A binder to this site on DNA-directed RNA polymerase subunit Rpo5 faces a mixed surface. Nonpolar side chains from helices and strands lie among charged residues and exposed backbone, so covering the greasy parts means also accommodating polar groups that would otherwise bond to water.

Target sequence: MKREILKHQLVPEHVILNESEAKRVLKELDAHPEQLPKIKTTDPVAKAIGAKRGDIVKIIRKSPTAEEFVTYRLVQD

Starting nanobody (VHH): QLQLVESGGGLVQAGGSMRLSCAASRNIGGYYMGWHRQAPGKQRELVAKIIEGVTYYADSVKGRFTISRDNTKNTVYLQMNSLKVEDTAVYYCAAIDGEDLKRYWGQGTQVTVSS

Predicted structure:
Amino acid sequence: MKREILKHQLVPEHVILNESEAKRVLKELDAHPEQLPKIKTTDPVAKAIGAKRGDIVKIIRKSPTAEEFVTYRLVQD
Amino acid sequence: QLQLVESGGGLVQAGGSMRLSCAASRNIGGYYMGWHRQAPGKQRELVAKIIEGVTYYADSVKGRFTISRDNTKNTVYLQMNSLKVEDTAVYYCAAIDGEDLKRYWGQGTQVTVSS
Repeated sequence: MKREILKHQLVPEHVILNESEAKRVLKELDAHPEQLPKIKTTDPVAKAIGAKRGDIVKIIRKSPTAEEFVTYRLVQD
Repeated sequence: QLQLVESGGGLVQAGGSMRLSCAASRNIGGYYMGWHRQAPGKQRELVAKIIEGVTYYADSVKGRFTISRDNTKNTVYLQMNSLKVEDTAVYYCAAIDGEDLKRYWGQGTQVTVSS
């Protein structure tokens, strides 16, 4: 389940940010972690990448035109 | 490359309402949008922001201002109700590219609230 779901073509890439990356993202967004959209620790993709409560996950989506859209979420529960 | 143009500012009496618009030159789907303001002699401050449908407001405007976006028009709005003299400022639209975290600003629109 874990590795196979990460390879599914409809699942965007999810990357756990290290501490310095997370701090920079929050600073540039003028955001407290609680202001980010959430992803649950029980989410299959969160489980597959080993995300834990308090992590910030970078999500990279690719459009049909090869444009990349990047969003950030806080891991909860 | 992203250009932001604010409109809708002007003179309004205290207690009144006003809606600001921020038109973007391209699709805003990959951007974190917000409104800031700068009163004379003060530092620019965050007023409102919208992150993937989740909205946040400065305490001074909470309950009175509403941020929203219309992706079909590439436009972000700030509805300002129950305006106070203290709301007088130049209001700036801001966008942050989620990929490189680069910030873009509009040129601002003046809002003046008279008593």

The structures here are computed, and every effect on binding is a prediction drawn from them. Numbering runs sequentially along each chain, without an antibody scheme.

At the start, the binder's Y32 in CDR1 and G98 in CDR3 hydrogen-bond to target Y72, while its I96 and L101 cover target V25, E28 and L29. CDR2 faces the target's D30 to P37 stretch, and binder E52 forms a salt bridge with target R73. Each candidate is made from the parent, the best design so far, and all substitutions are in the binder.

Predicted binding for the G98K candidate seems weaker than for the parent. The lysine keeps the backbone hydrogen bond to target Y72 and adds contact with V70. However, binder Y32 and Y56 lose their bonds to the target backbone and E52 loses its salt bridge, which may outweigh the gain.

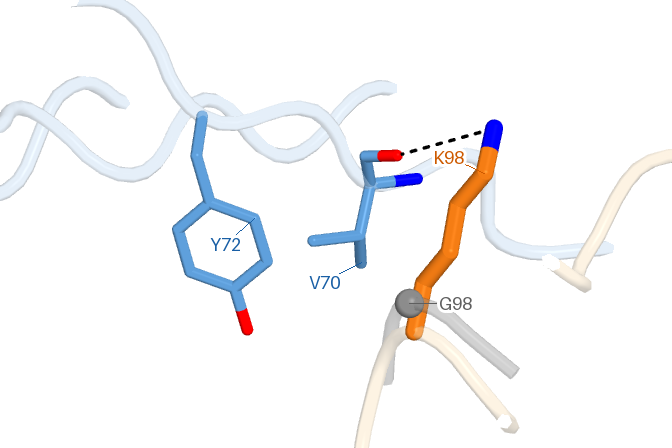
G98K beside target V70 and Y72, with the old side chain gray, the new one orange and target residues blue. Only one of the repeated predictions is pictured each time, with dashes for its possible hydrogen bonds; the text goes by what most predictions agree on, which may be fewer bonds.

K49Q with V54S and Y56T is likely a wash. In CDR2, hydrogen bonds to target D30, E34 and Q35 disappear, while the serine meets target P37. New salt bridges, from binder R26 to target E67 and binder E52 to target R61, may compensate. The parent stays.

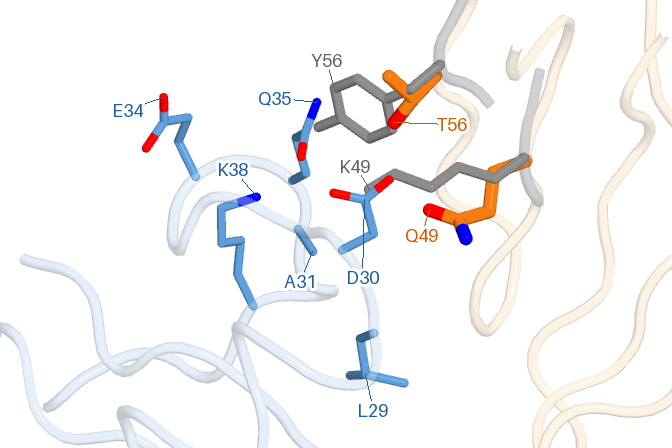
Y56T and K49Q near target L29, D30, E34 and Q35.

From what the model says, V54M likely has no effect on binding. The valine only grazes target Q35, whereas methionine lies against L36 and P37. Binder Y56 loses its bond to the target E34 backbone, perhaps cancelling the benefit, and the substitution is not kept.

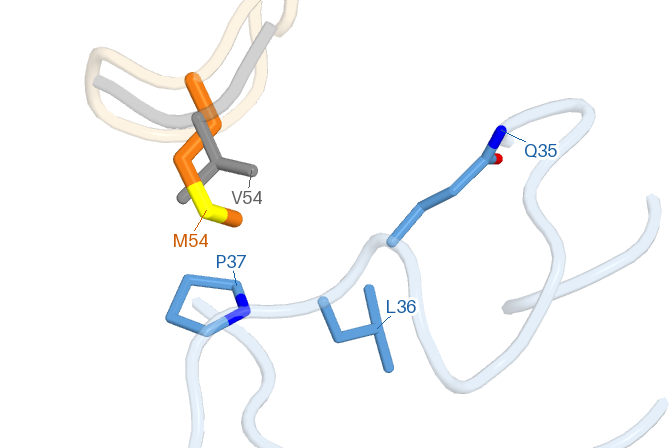
V54M with target Q35, L36 and P37.

Combining I51L, Y56D and R103N doesn't move predicted binding. Position 51 shifts its contact from target P37 to Q35, the aspartate bonds to Q35 in place of tyrosine's bond to E34, and the asparagine in CDR3 lets go of the target E28 backbone. Added packing by binder Y32 and V54 may balance this. The parent is unchanged.

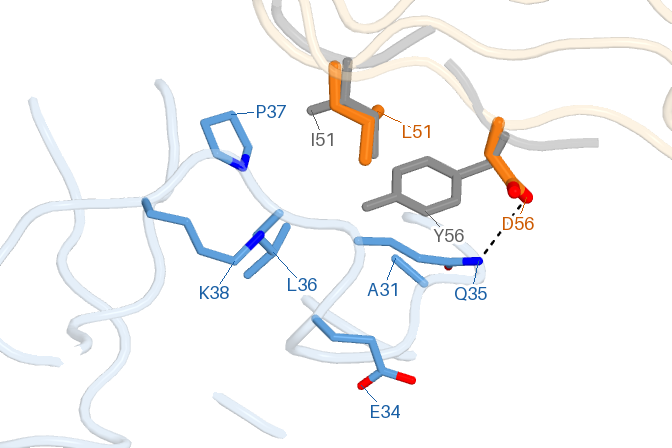
I51L and Y56D near target E34, Q35 and P37.

With Y32F, K49R and G98K together, modelled binding seems level with the parent. Phenylalanine lacks the hydroxyl to bond to the target Y72 backbone, and K98 touches target V70 but loses its own bond to Y72. Arginine keeps the old lysine's partners and also reaches target A31 and the L29 backbone. It might offset the cost seen with G98K alone, though this candidate cannot separate the effects. None is retained.

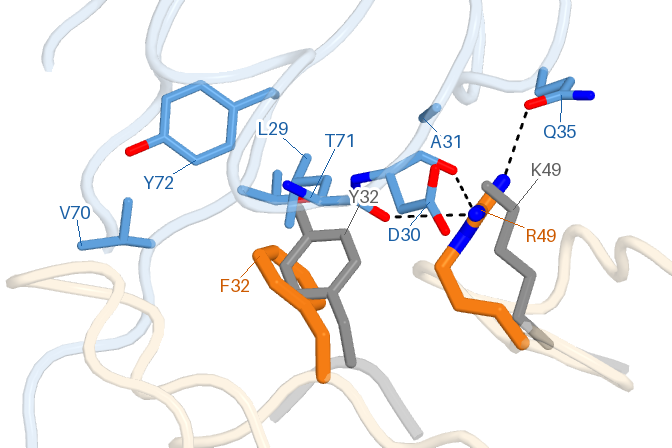
K49R and Y32F with target L29, D30, A31, Q35 and Y72.

Y56Q is likely neutral for predicted binding, so the parent stands. Glutamine stays against target Q35 and hydrogen-bonds to it, replacing tyrosine's bond to the E34 backbone. The aromatic ring appears dispensable here.

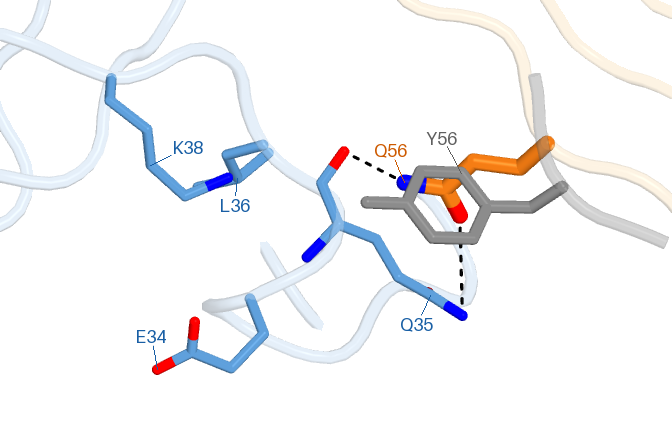
Y56Q beside target E34 and Q35.

According to the model, G29D, Y32F and G98V together leave binding as it is, and they are set aside. The aspartate in CDR1 only brushes target F69, as glycine does. Positions 32 and 98 both lose their hydrogen bonds to target Y72, but phenylalanine still covers target L29 and valine rests on V70 and Y72. Nonpolar contact may be standing in for the bonds.

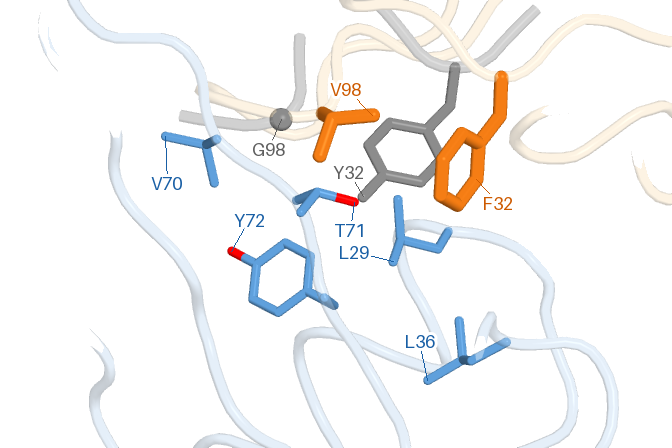
Y32F and G98V with target L29, V70 and Y72.

The set G30L, Y32N and G98D sharply impairs predicted binding and is dropped. The model cannot place this binder reliably, so its contacts are unknown. Plausibly, removing the ring that covers target L29 and Y72 while putting a charge nearby is costly, but the leucine, replacing a glycine near target F69, could also contribute.

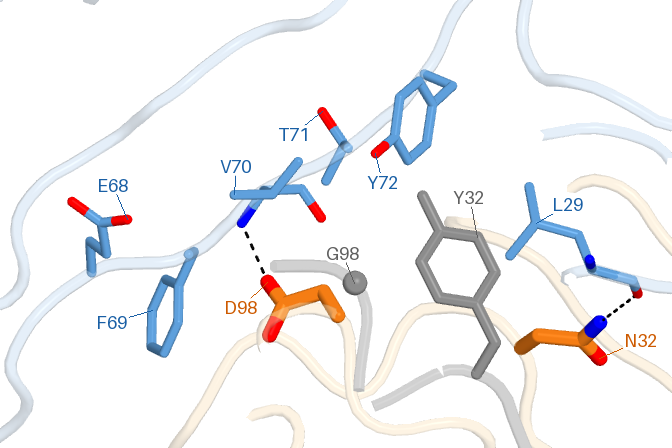
Y32N and G98D with target L29, F69, V70 and Y72.

For R26Q, I51T and V54T, computed binding seems on a par with the parent, which remains. Position 26 in CDR1 gives up only a marginal contact with target E67. Both threonines touch target P37, probably helped by their methyl groups. Binder Y32 gains contact with target T71, while binder Y56 loses its backbone partner.

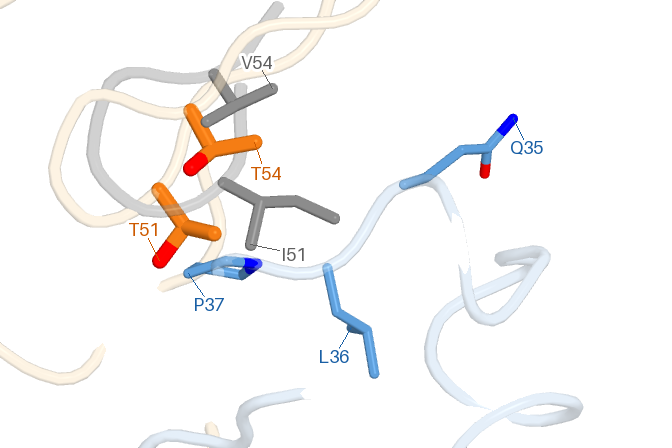
I51T and V54T beside target Q35, L36 and P37.

Y56T alone is predicted to be a wash and is not adopted. Threonine keeps contact with target Q35 without the bond to E34. Meanwhile binder K49 bonds to the target L29 backbone and binder V54 meets target P37, so the neighbours seem to absorb the change.

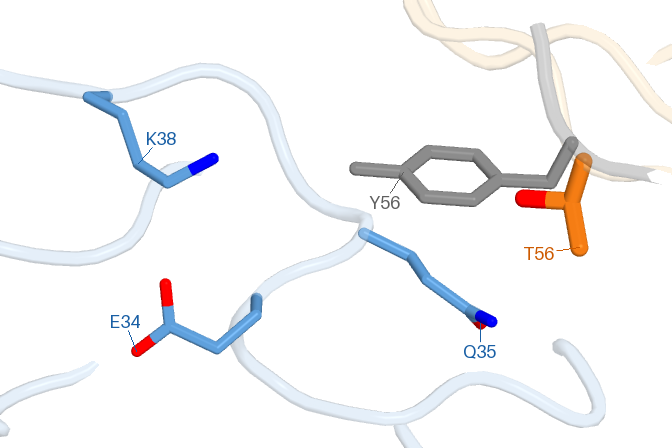
Y56T with target E34, Q35 and K38.

From what the model says, K49L likely diminishes binding, and the parent stays. Lysine donates hydrogen bonds to target Q35 and the D30 backbone, which a leucine side chain cannot do. No dependable bound arrangement emerges, so blaming those bonds is an inference. Glutamine also loses them and is tolerated, but it is polar and comes with other substitutions.

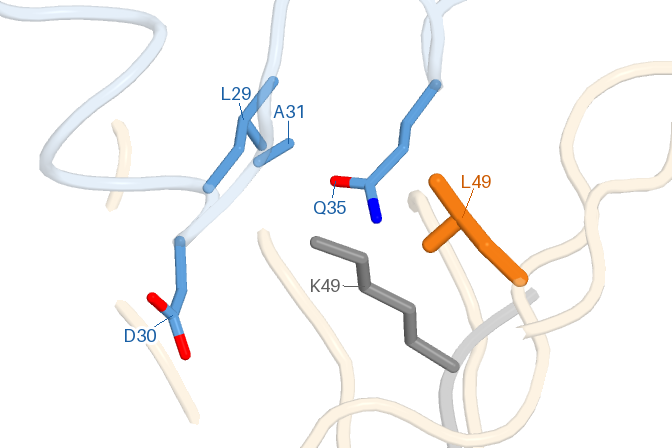
K49L near target L29, D30, A31 and Q35.

I51F improves predicted binding and becomes the parent. Isoleucine contacts target P37, while the phenyl ring spans A31, L36 and P37. Binder V54 also settles against that proline, although binder Y56 loses its bond to target E34. The broad ring probably covers this nonpolar patch more fully than isoleucine, or the leucine and threonine tried in combinations.

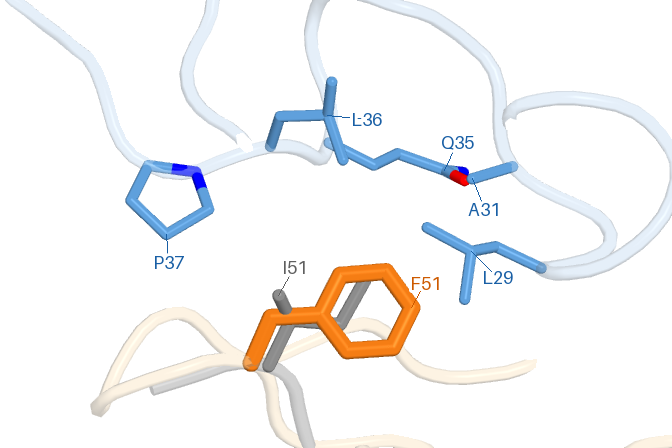
I51F with target A31, L36 and P37.

Predicted binding for G98Y, D100L and R103K together seems far weaker than for the new parent, so these CDR3 substitutions are discarded. In the parent, G98 bonds to target Y72, D100 skims target R24, and R103 skims target E28 and D30. The candidate's placement is too uncertain to read. Tyrosine may crowd the target strand, but no single substitution can be blamed.

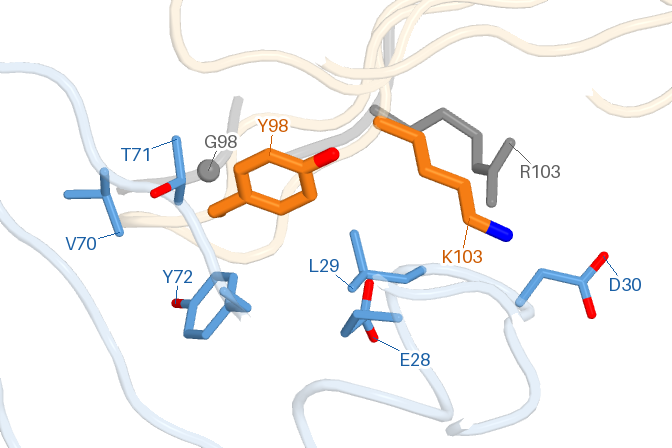
G98Y and R103K with target E28, D30, V70 and Y72.

G53Y is likely an improvement in the model, and it joins I51F in the parent. Glycine makes no lasting contact, whereas tyrosine lies against target P37 and hydrogen-bonds to the K38 backbone. Binder V54 also gains contact with target Q35. Aromatic rings pair well with proline, and tyrosine's ability to bond as well may suit this spot.

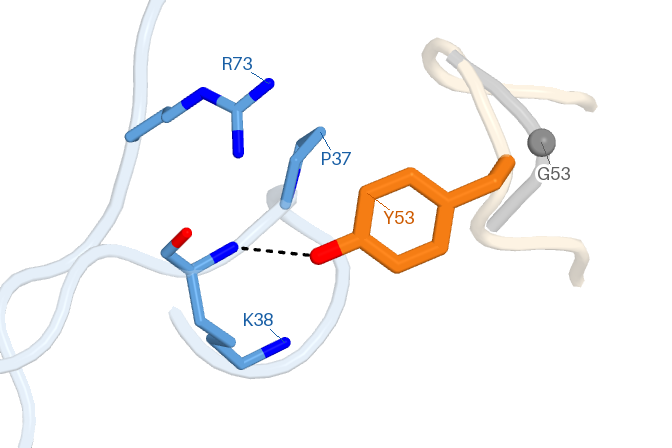
G53Y beside target P37, K38 and R73.

The model suggests that R26N, G29E and V54M together enhance binding, and all are carried forward. Glutamate rests against target F69, which glycine only grazes. Methionine keeps valine's partners, target Q35 and P37, and position 26 stays uninvolved. Binder N27 loses contact with target F69, and binder E99 no longer sits close to the like-charged target E68. The new packing or eased repulsion could explain the gain. V54M is neutral in the starting design, but nothing is isolated in this parent.

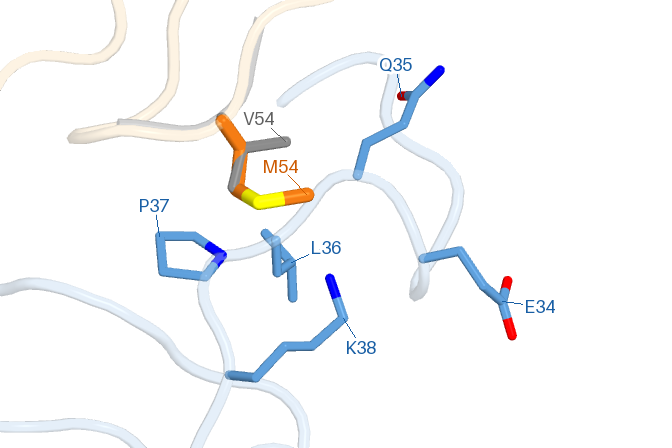
V54M with target Q35, L36 and P37.

Y53R impairs predicted binding, so tyrosine stays. Arginine holds neither the contact with target P37 nor the bond to the K38 backbone. A flexible, positive side chain is probably a poor replacement for a ring near target K38 and R73.

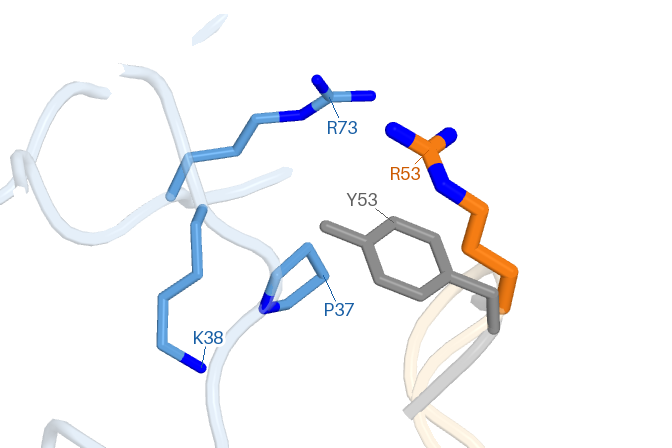
Y53R near target P37, K38 and R73.

The best design carries R26N, G29E, I51F, G53Y and V54M. It is predicted to bind far better than the start, with a confidently modelled interface.

Final sequence: QLQLVESGGGLVQAGGSMRLSCAASNNIEGYYMGWHRQAPGKQRELVAKIFEYMTYYADSVKGRFTISRDNTKNTVYLQMNSLKVEDTAVYYCAAIDGEDLKRYWGQGTQVTVSS

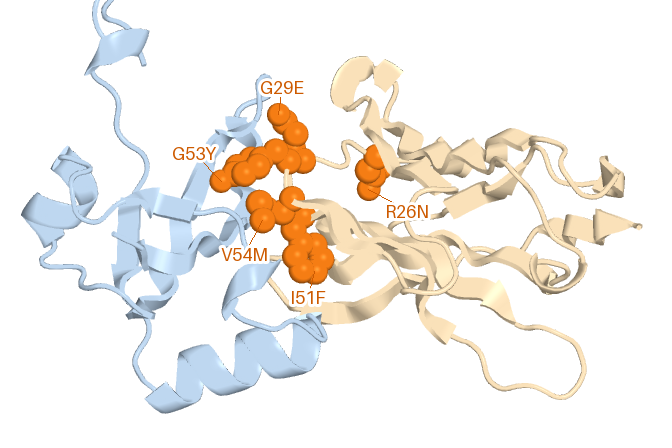
The whole final complex, with the target pale blue, the binder pale orange and side chains that differ from the start as orange spheres.

The predictions favor aromatic coverage around target P37. The clearest support is for phenylalanine at binder position 51, spread over target A31 and Q35 to P37, and tyrosine at 53, which also bonds to the target K38 backbone. Alongside them, the favored binder keeps a hydrogen-bond donor such as lysine or arginine at 49, E52 paired with target R73, an aromatic ring at 32, and nonpolar I96 and L101 against target L29. Glutamate at binder position 29 and methionine at 54 are supported only as part of a group, while position 56 tolerates several smaller polar residues.

The predictions disfavor leucine at 49, arginine at 53 and lysine alone at 98. Glycine is the cautious choice at 98: valine is tolerated in combination, but the largest predicted losses come from sets that put aspartate or tyrosine there, one of which also removes the ring at 32.